# A nanobody against a bacterial cyclase

An isoleucine follows three consecutive glycines in a strand of the target, a bacterial cyclase. Its branched hydrocarbon side chain stands out beside residues that offer little but backbone, and it marks the site addressed by this nanobody. All structures and binding effects described here were computed rather than measured.

Target sequence: MEKRVLFDFDIEFTNGGGIQGQKFRLDIEGDDISDEELAQYIVEDMRLLMVDKVSILNKKIINEKHKRQD

Starting nanobody: DVQLQESGGGLVQAGGSLRLSCAASGSTDDIQTRGWWRQAPGKEREFVARIDDGGRTLLADSVKGRFTISIDSAENTLALQMNRLKPEDTAVYYCFAIDEYMYWGQGTQVTVSS

Numbering runs sequentially along each chain, without an antibody scheme, making that isoleucine target I19. At the start, binder F47, F96 and I98 rested against it. Each candidate carried binder mutations made in the parent sequence, the best design up to that point.

## R50->Y

R50->Y was predicted to be detrimental to binding, relative to the parent sequence. In CDR2, arginine had hydrogen-bonded to target Q20. Tyrosine instead lay against target G18 and I19, while binder T33 gained a hydrogen bond to the backbone of target Q20. These contacts apparently could not replace what the long, flexible arginine supplied, so R50 stayed.

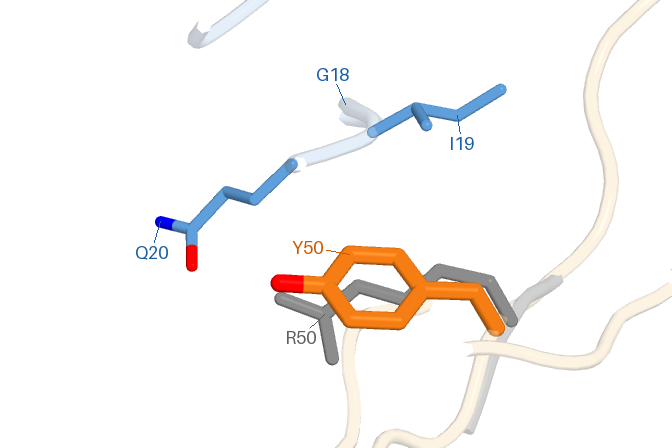
R50->Y is shown with the old side chain in gray, the new one in orange, and target G18, I19 and Q20 in blue. Throughout, dashed lines are the polar contacts of just the one model drawn; the discussion ignores those that don't recur across predictions.

## F96->Q and I98->F

With F96->Q and I98->F in place, the binder was expected to bind far worse. Both original CDR3 residues had touched target I19, and I98 also reached target F24. The candidate could not be placed reliably and was dropped. Added polarity or crowding at this hydrophobic patch might have been responsible, but neither mutation was tested alone.

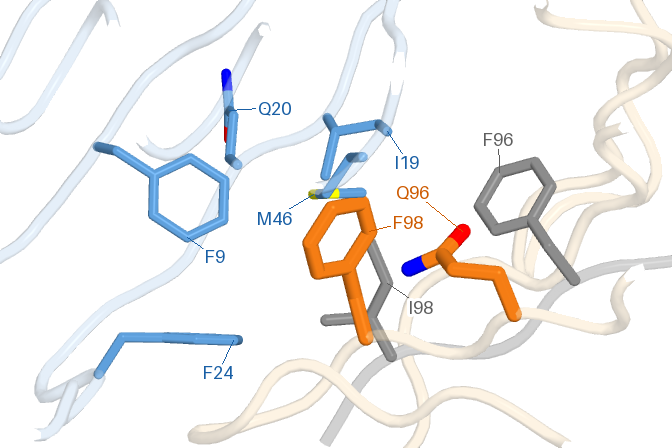
F96->Q and I98->F are shown with target F9, I19, Q20, F24 and M46.

## T33->H

Once T33->H was introduced, the nanobody became a weaker binder in the prediction. This CDR1 threonine had only grazed target Q20, whereas histidine pressed against it and hydrogen-bonded to its backbone. However, binder R50 lost its own bond to that residue, and binder Q32 lost its packing against target G21 and Q22. The larger ring seemed to gain contacts at its neighbours' expense, and T33 was retained.

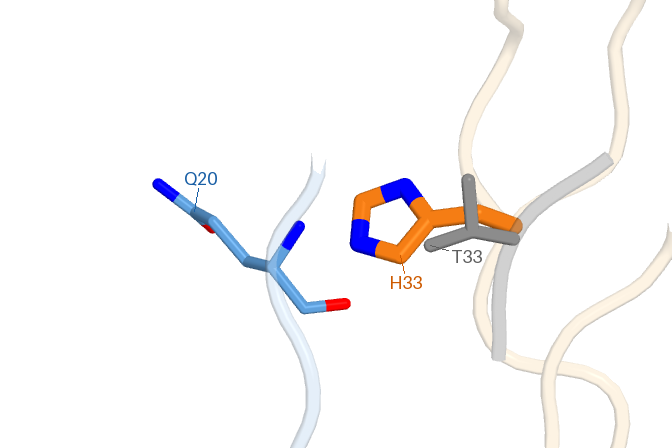
T33->H is shown beside target Q20.

## Q32->V and R56->N

Bearing Q32->V and R56->N, the binder had about the same predicted affinity. In CDR1, valine kept glutamine's packing against target Q22 but lost the bond to its backbone and the contact with target G21. A new bond from binder T33 to the backbone of target Q20 may have compensated. Position 56 in CDR2 made no lasting target contact before or after. Neither mutation was carried forward.

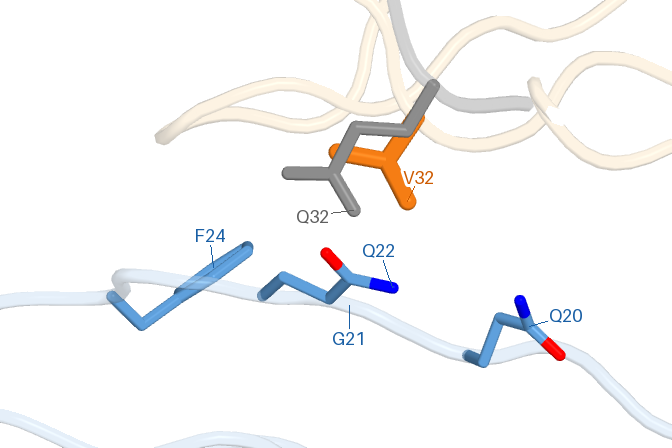
Q32->V is shown with target Q20, G21, Q22 and F24.

## L58->N

Following L58->N, the modelled complex showed essentially unchanged binding. This CDR2 leucine had lain across target G17 and G18. Asparagine still touched target G17 and hydrogen-bonded to the backbone of target G16 and G18, a natural pairing of an amide with unshielded peptide groups.

Binder R50 gained contacts with target G18 and I19, but binder I98 left target I19, and binder E100 lost its salt bridge to target R25. Gains and losses appeared to cancel, and the parent sequence stood.

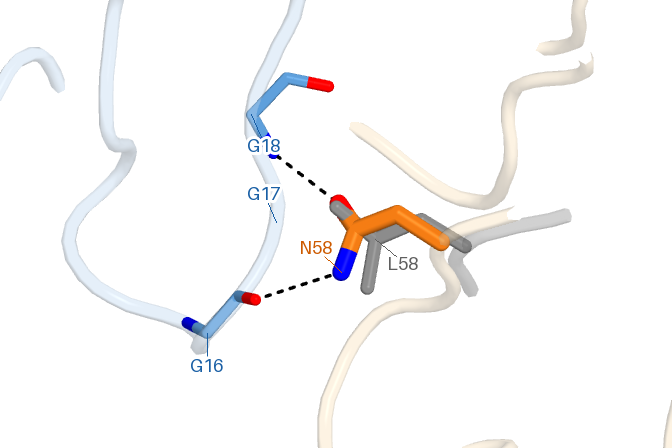
L58->N is shown beside target G16, G17 and G18.

## L58->D

L58->D was predicted to be strongly detrimental to binding and was discarded. No dependable model emerged to show what replaced leucine's contacts. Aspartate is close in size to the tolerated asparagine, which suggested a chemical cause: its charged side chain cannot donate hydrogen bonds and may be repelled by the carbonyls of the target's glycines.

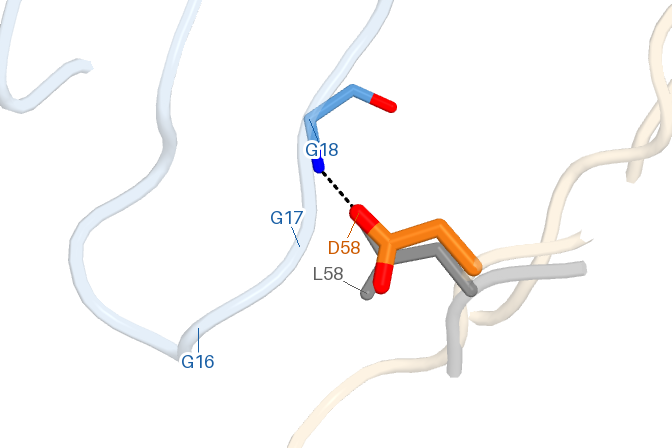
L58->D is shown beside target G16, G17 and G18.

## Q32->N and M102->W

With Q32->N and M102->W in place, the binder was expected to bind worse. The shorter asparagine lost the bond to the backbone of target Q22 and only brushed that strand. In CDR3, methionine had touched target M46 and L48, while tryptophan reached target F9, I19, F24 and M46.

Binder W37 also gained contact with target I19 as binder I98 lost it, and binder T33 bonded to the backbone of target Q20. Broader hydrophobic contact thus did not ensure a better design. The pair was dropped, with neither mutation singled out.

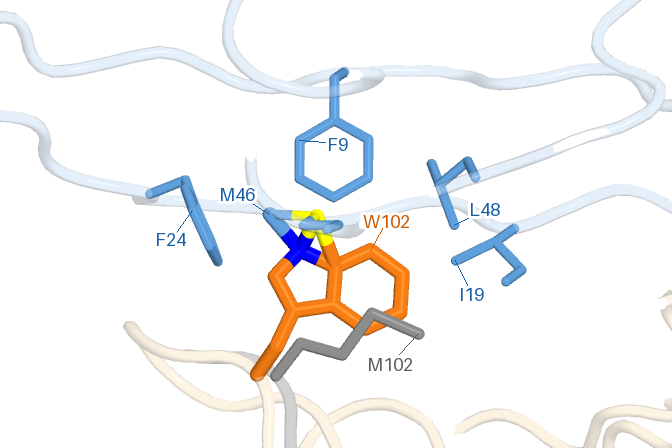
M102->W is shown among target F9, I19, F24, M46 and L48.

## R50->P

Once R50->P was introduced, the nanobody became a much weaker binder by computation, with no trustworthy bound arrangement. Proline cannot reproduce arginine's side-chain bond to target Q20, and its ring may also have distorted the binder's backbone. R50 was kept.

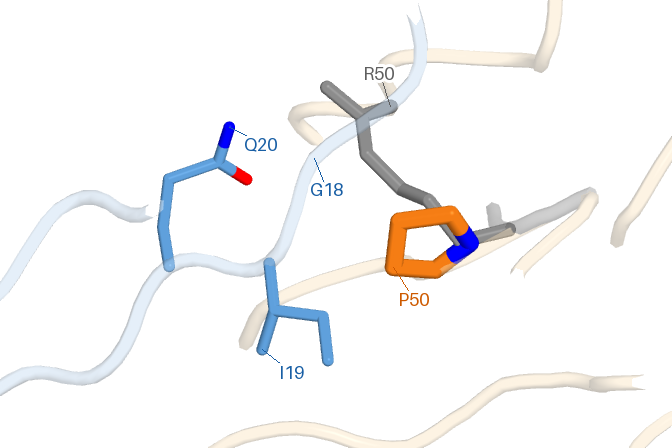
R50->P is shown with target G18, I19 and Q20.

## L58->T and M102->Y

Bearing L58->T and M102->Y, the binder was predicted to bind far less strongly. The pair altered two contact points, one on target G17 and G18 and the other on target M46 and L48. Threonine is shorter than leucine and tyrosine more rigid than methionine, but without a credible complex the cause remained unresolved. Neither was retained.

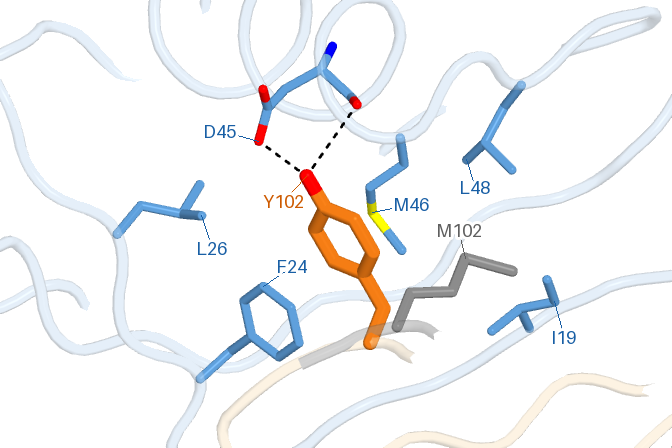
M102->Y is shown with target I19, F24, L26, D45, M46 and L48.

## E100->Q

Following E100->Q, the modelled complex showed improved binding. This CDR3 glutamate had formed a salt bridge with target R25. Glutamine instead hydrogen-bonded to the backbone of target K23 and R25 and leaned on target F24, although binder Q32 lost contact with target G21.

An amide can both donate and accept hydrogen bonds, and it sheds water more easily than a carboxylate, which plausibly outweighed the lost charge pair. Q100 entered the parent sequence.

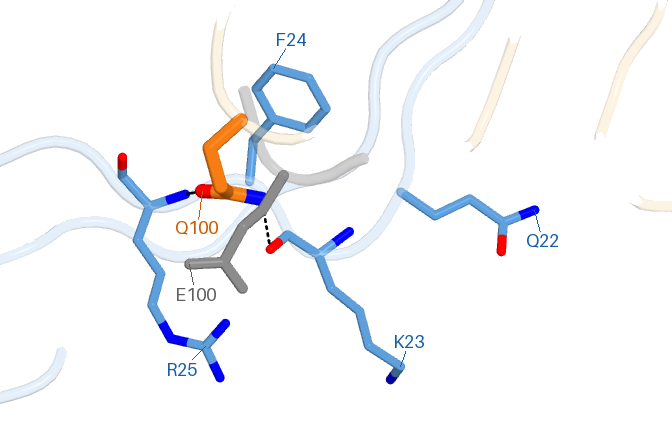
E100->Q is shown with target Q22, K23, F24 and R25.

## Q32->M and L58->E

Relative to the new parent sequence, Q32->M with L58->E was predicted to be highly detrimental to binding. The original residues had bonded to the backbone of target Q22 and covered target G17 and G18, respectively, but the candidate yielded no reliable complex. An acid beside the glycines echoed L58->D, though methionine may have contributed. Both were set aside.

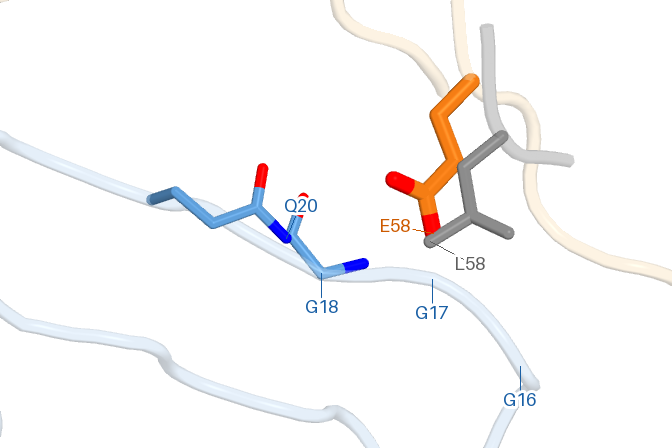
L58->E is shown with target G16, G17, G18 and Q20.

## Q100->W and M102->I

With Q100->W and M102->I in place, the binder was expected to bind much worse. Tryptophan rested against target K23 and R25 without glutamine's bonds to their backbone. Isoleucine kept target M46 but lost target L48, and binder R50 no longer bonded to target Q20. The missing hydrogen bonds offered a likely explanation, although the two mutations' effects were not separated. The parent sequence stood.

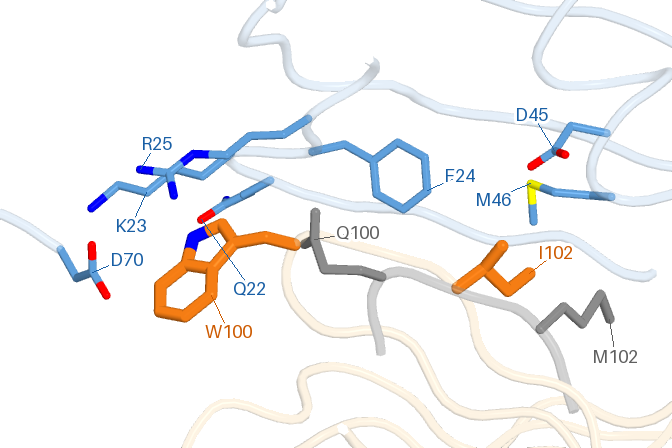
Q100->W and M102->I are shown with target residues including K23, F24, R25 and M46.

## L58->Y

Once L58->Y was introduced, the nanobody became a far weaker binder in the prediction and could not be positioned with confidence. Leucine and asparagine had both fitted against the target's glycines, so an aromatic ring may simply have needed too much room. L58 remained.

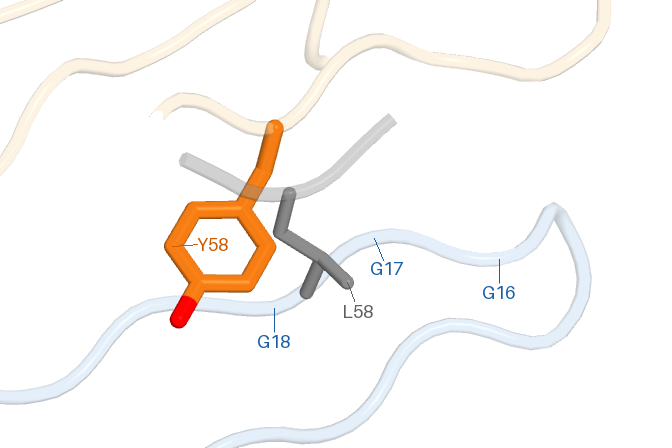
L58->Y is shown beside target G16, G17 and G18.

## I98->L and D99->N

Bearing I98->L and D99->N, the binder was predicted to bind more strongly. Leucine kept isoleucine's contact with target F24 but exchanged target I19 for M46, while binder M102 lost target L48. Position 99 only skimmed target F24 in either form. Different branching may have improved the CDR3 fit, or removing a charge may have helped. Both mutations were carried forward.

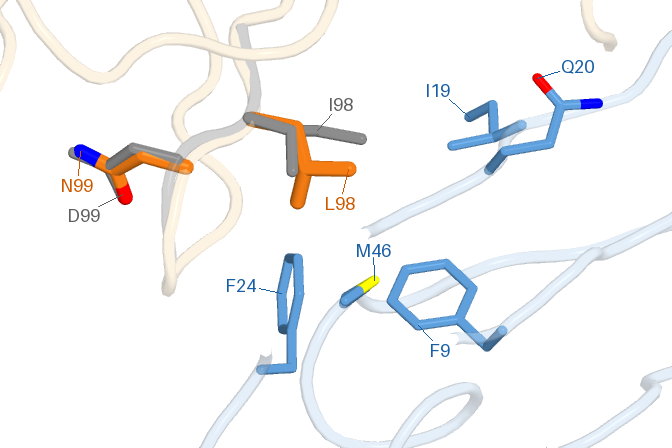
I98->L and D99->N are shown with target F9, I19, Q20, F24 and M46.

## F96->A and Y101->R

Following F96->A and Y101->R, the computed complex showed improved binding. Direct contacts explained little: alanine gave up phenylalanine's packing on target I19, and arginine, replacing a tyrosine with no persistent contact, scarcely reached target F24 and D45.

The framework contacts shifted, however. Binder W37 gained target I19, binder W104 hydrogen-bonded to the backbone of target M46, and binder E44 took over target M50 from binder W37 and E46. The CDR3 pair may have let the framework settle more favorably, and both joined the parent sequence.

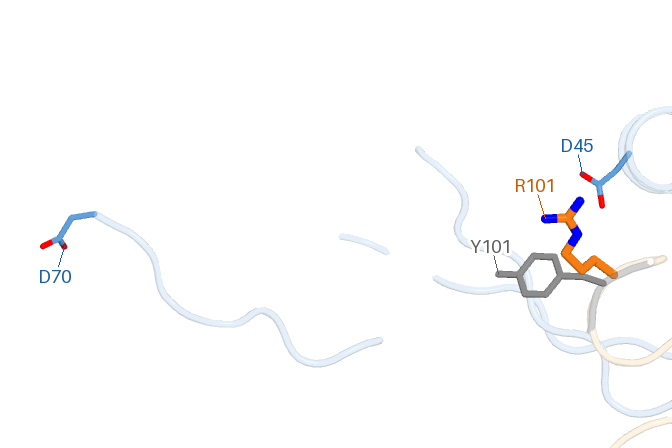
Y101->R is shown with target D45 and D70.

## L98->Y and M102->I

L98->Y with M102->I was predicted to be severely detrimental to binding. Leucine had touched target F24 and, together with methionine, target M46. No convincing complex was found, so crowding by the ring or a poor fit of isoleucine remained conjecture. The pair was rejected.

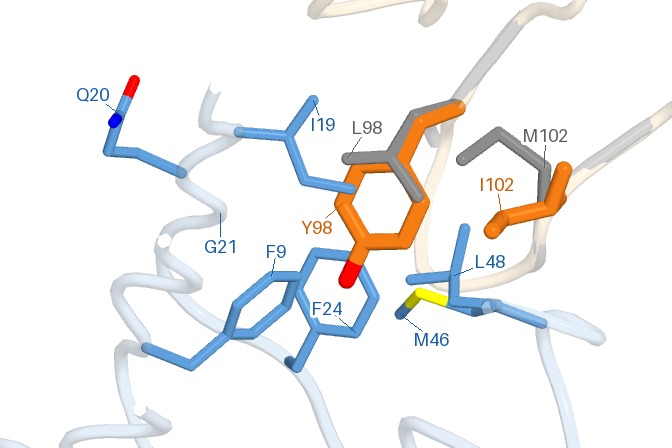
L98->Y and M102->I are laid onto the parent sequence's pose, with target residues including I19, F24, M46 and L48.

## The final design

The best design combined F96->A, I98->L, D99->N, E100->Q and Y101->R. It was predicted to bind far better than the starting nanobody, and its interface was modelled with confidence.

Final sequence: DVQLQESGGGLVQAGGSLRLSCAASGSTDDIQTRGWWRQAPGKEREFVARIDDGGRTLLADSVKGRFTISIDSAENTLALQMNRLKPEDTAVYYCAALNQRMYWGQGTQVTVSS

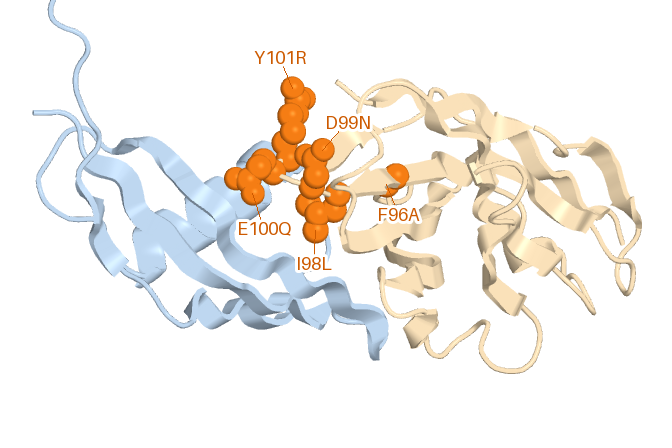
The final complex is shown with the target in pale blue, the binder in pale orange and the side chains that differ from the start as orange spheres.

## What this target wants from a binder

The predictions favored a hydrophobic centre bordered by hydrogen bonds to the target's backbone. Aromatic binder W37 and F47 covered target F13, with W37 also reaching target I19 and L48. Medium-sized, nonpolar binder L98 and M102 met target M46, and L98 also touched target F24. Binder F47 and D61 bonded to target N15, binder W104 to the backbone of target M46, and binder R45 to that of target R47 despite their like charges. These framework positions were never varied.

Along the target's strands, the predictions favored binder R50 bonding to target Q20, a modest, uncharged leucine or asparagine at binder position 58 facing the glycines, and the neutral amide of binder Q100 against the backbone of target K23 and R25. Binder Q32 bonded to the backbone of target Q22 but appeared replaceable by valine.

In the binder, the predictions argued against histidine at 33, tyrosine or proline at 50, and an acid or large ring at 58. Aromatics at 98 or 100 and replacements of M102 also fared poorly, but only paired mutations tested them. The same caution applied to the favored A96, L98, N99 and R101, whose individual contributions remained unknown.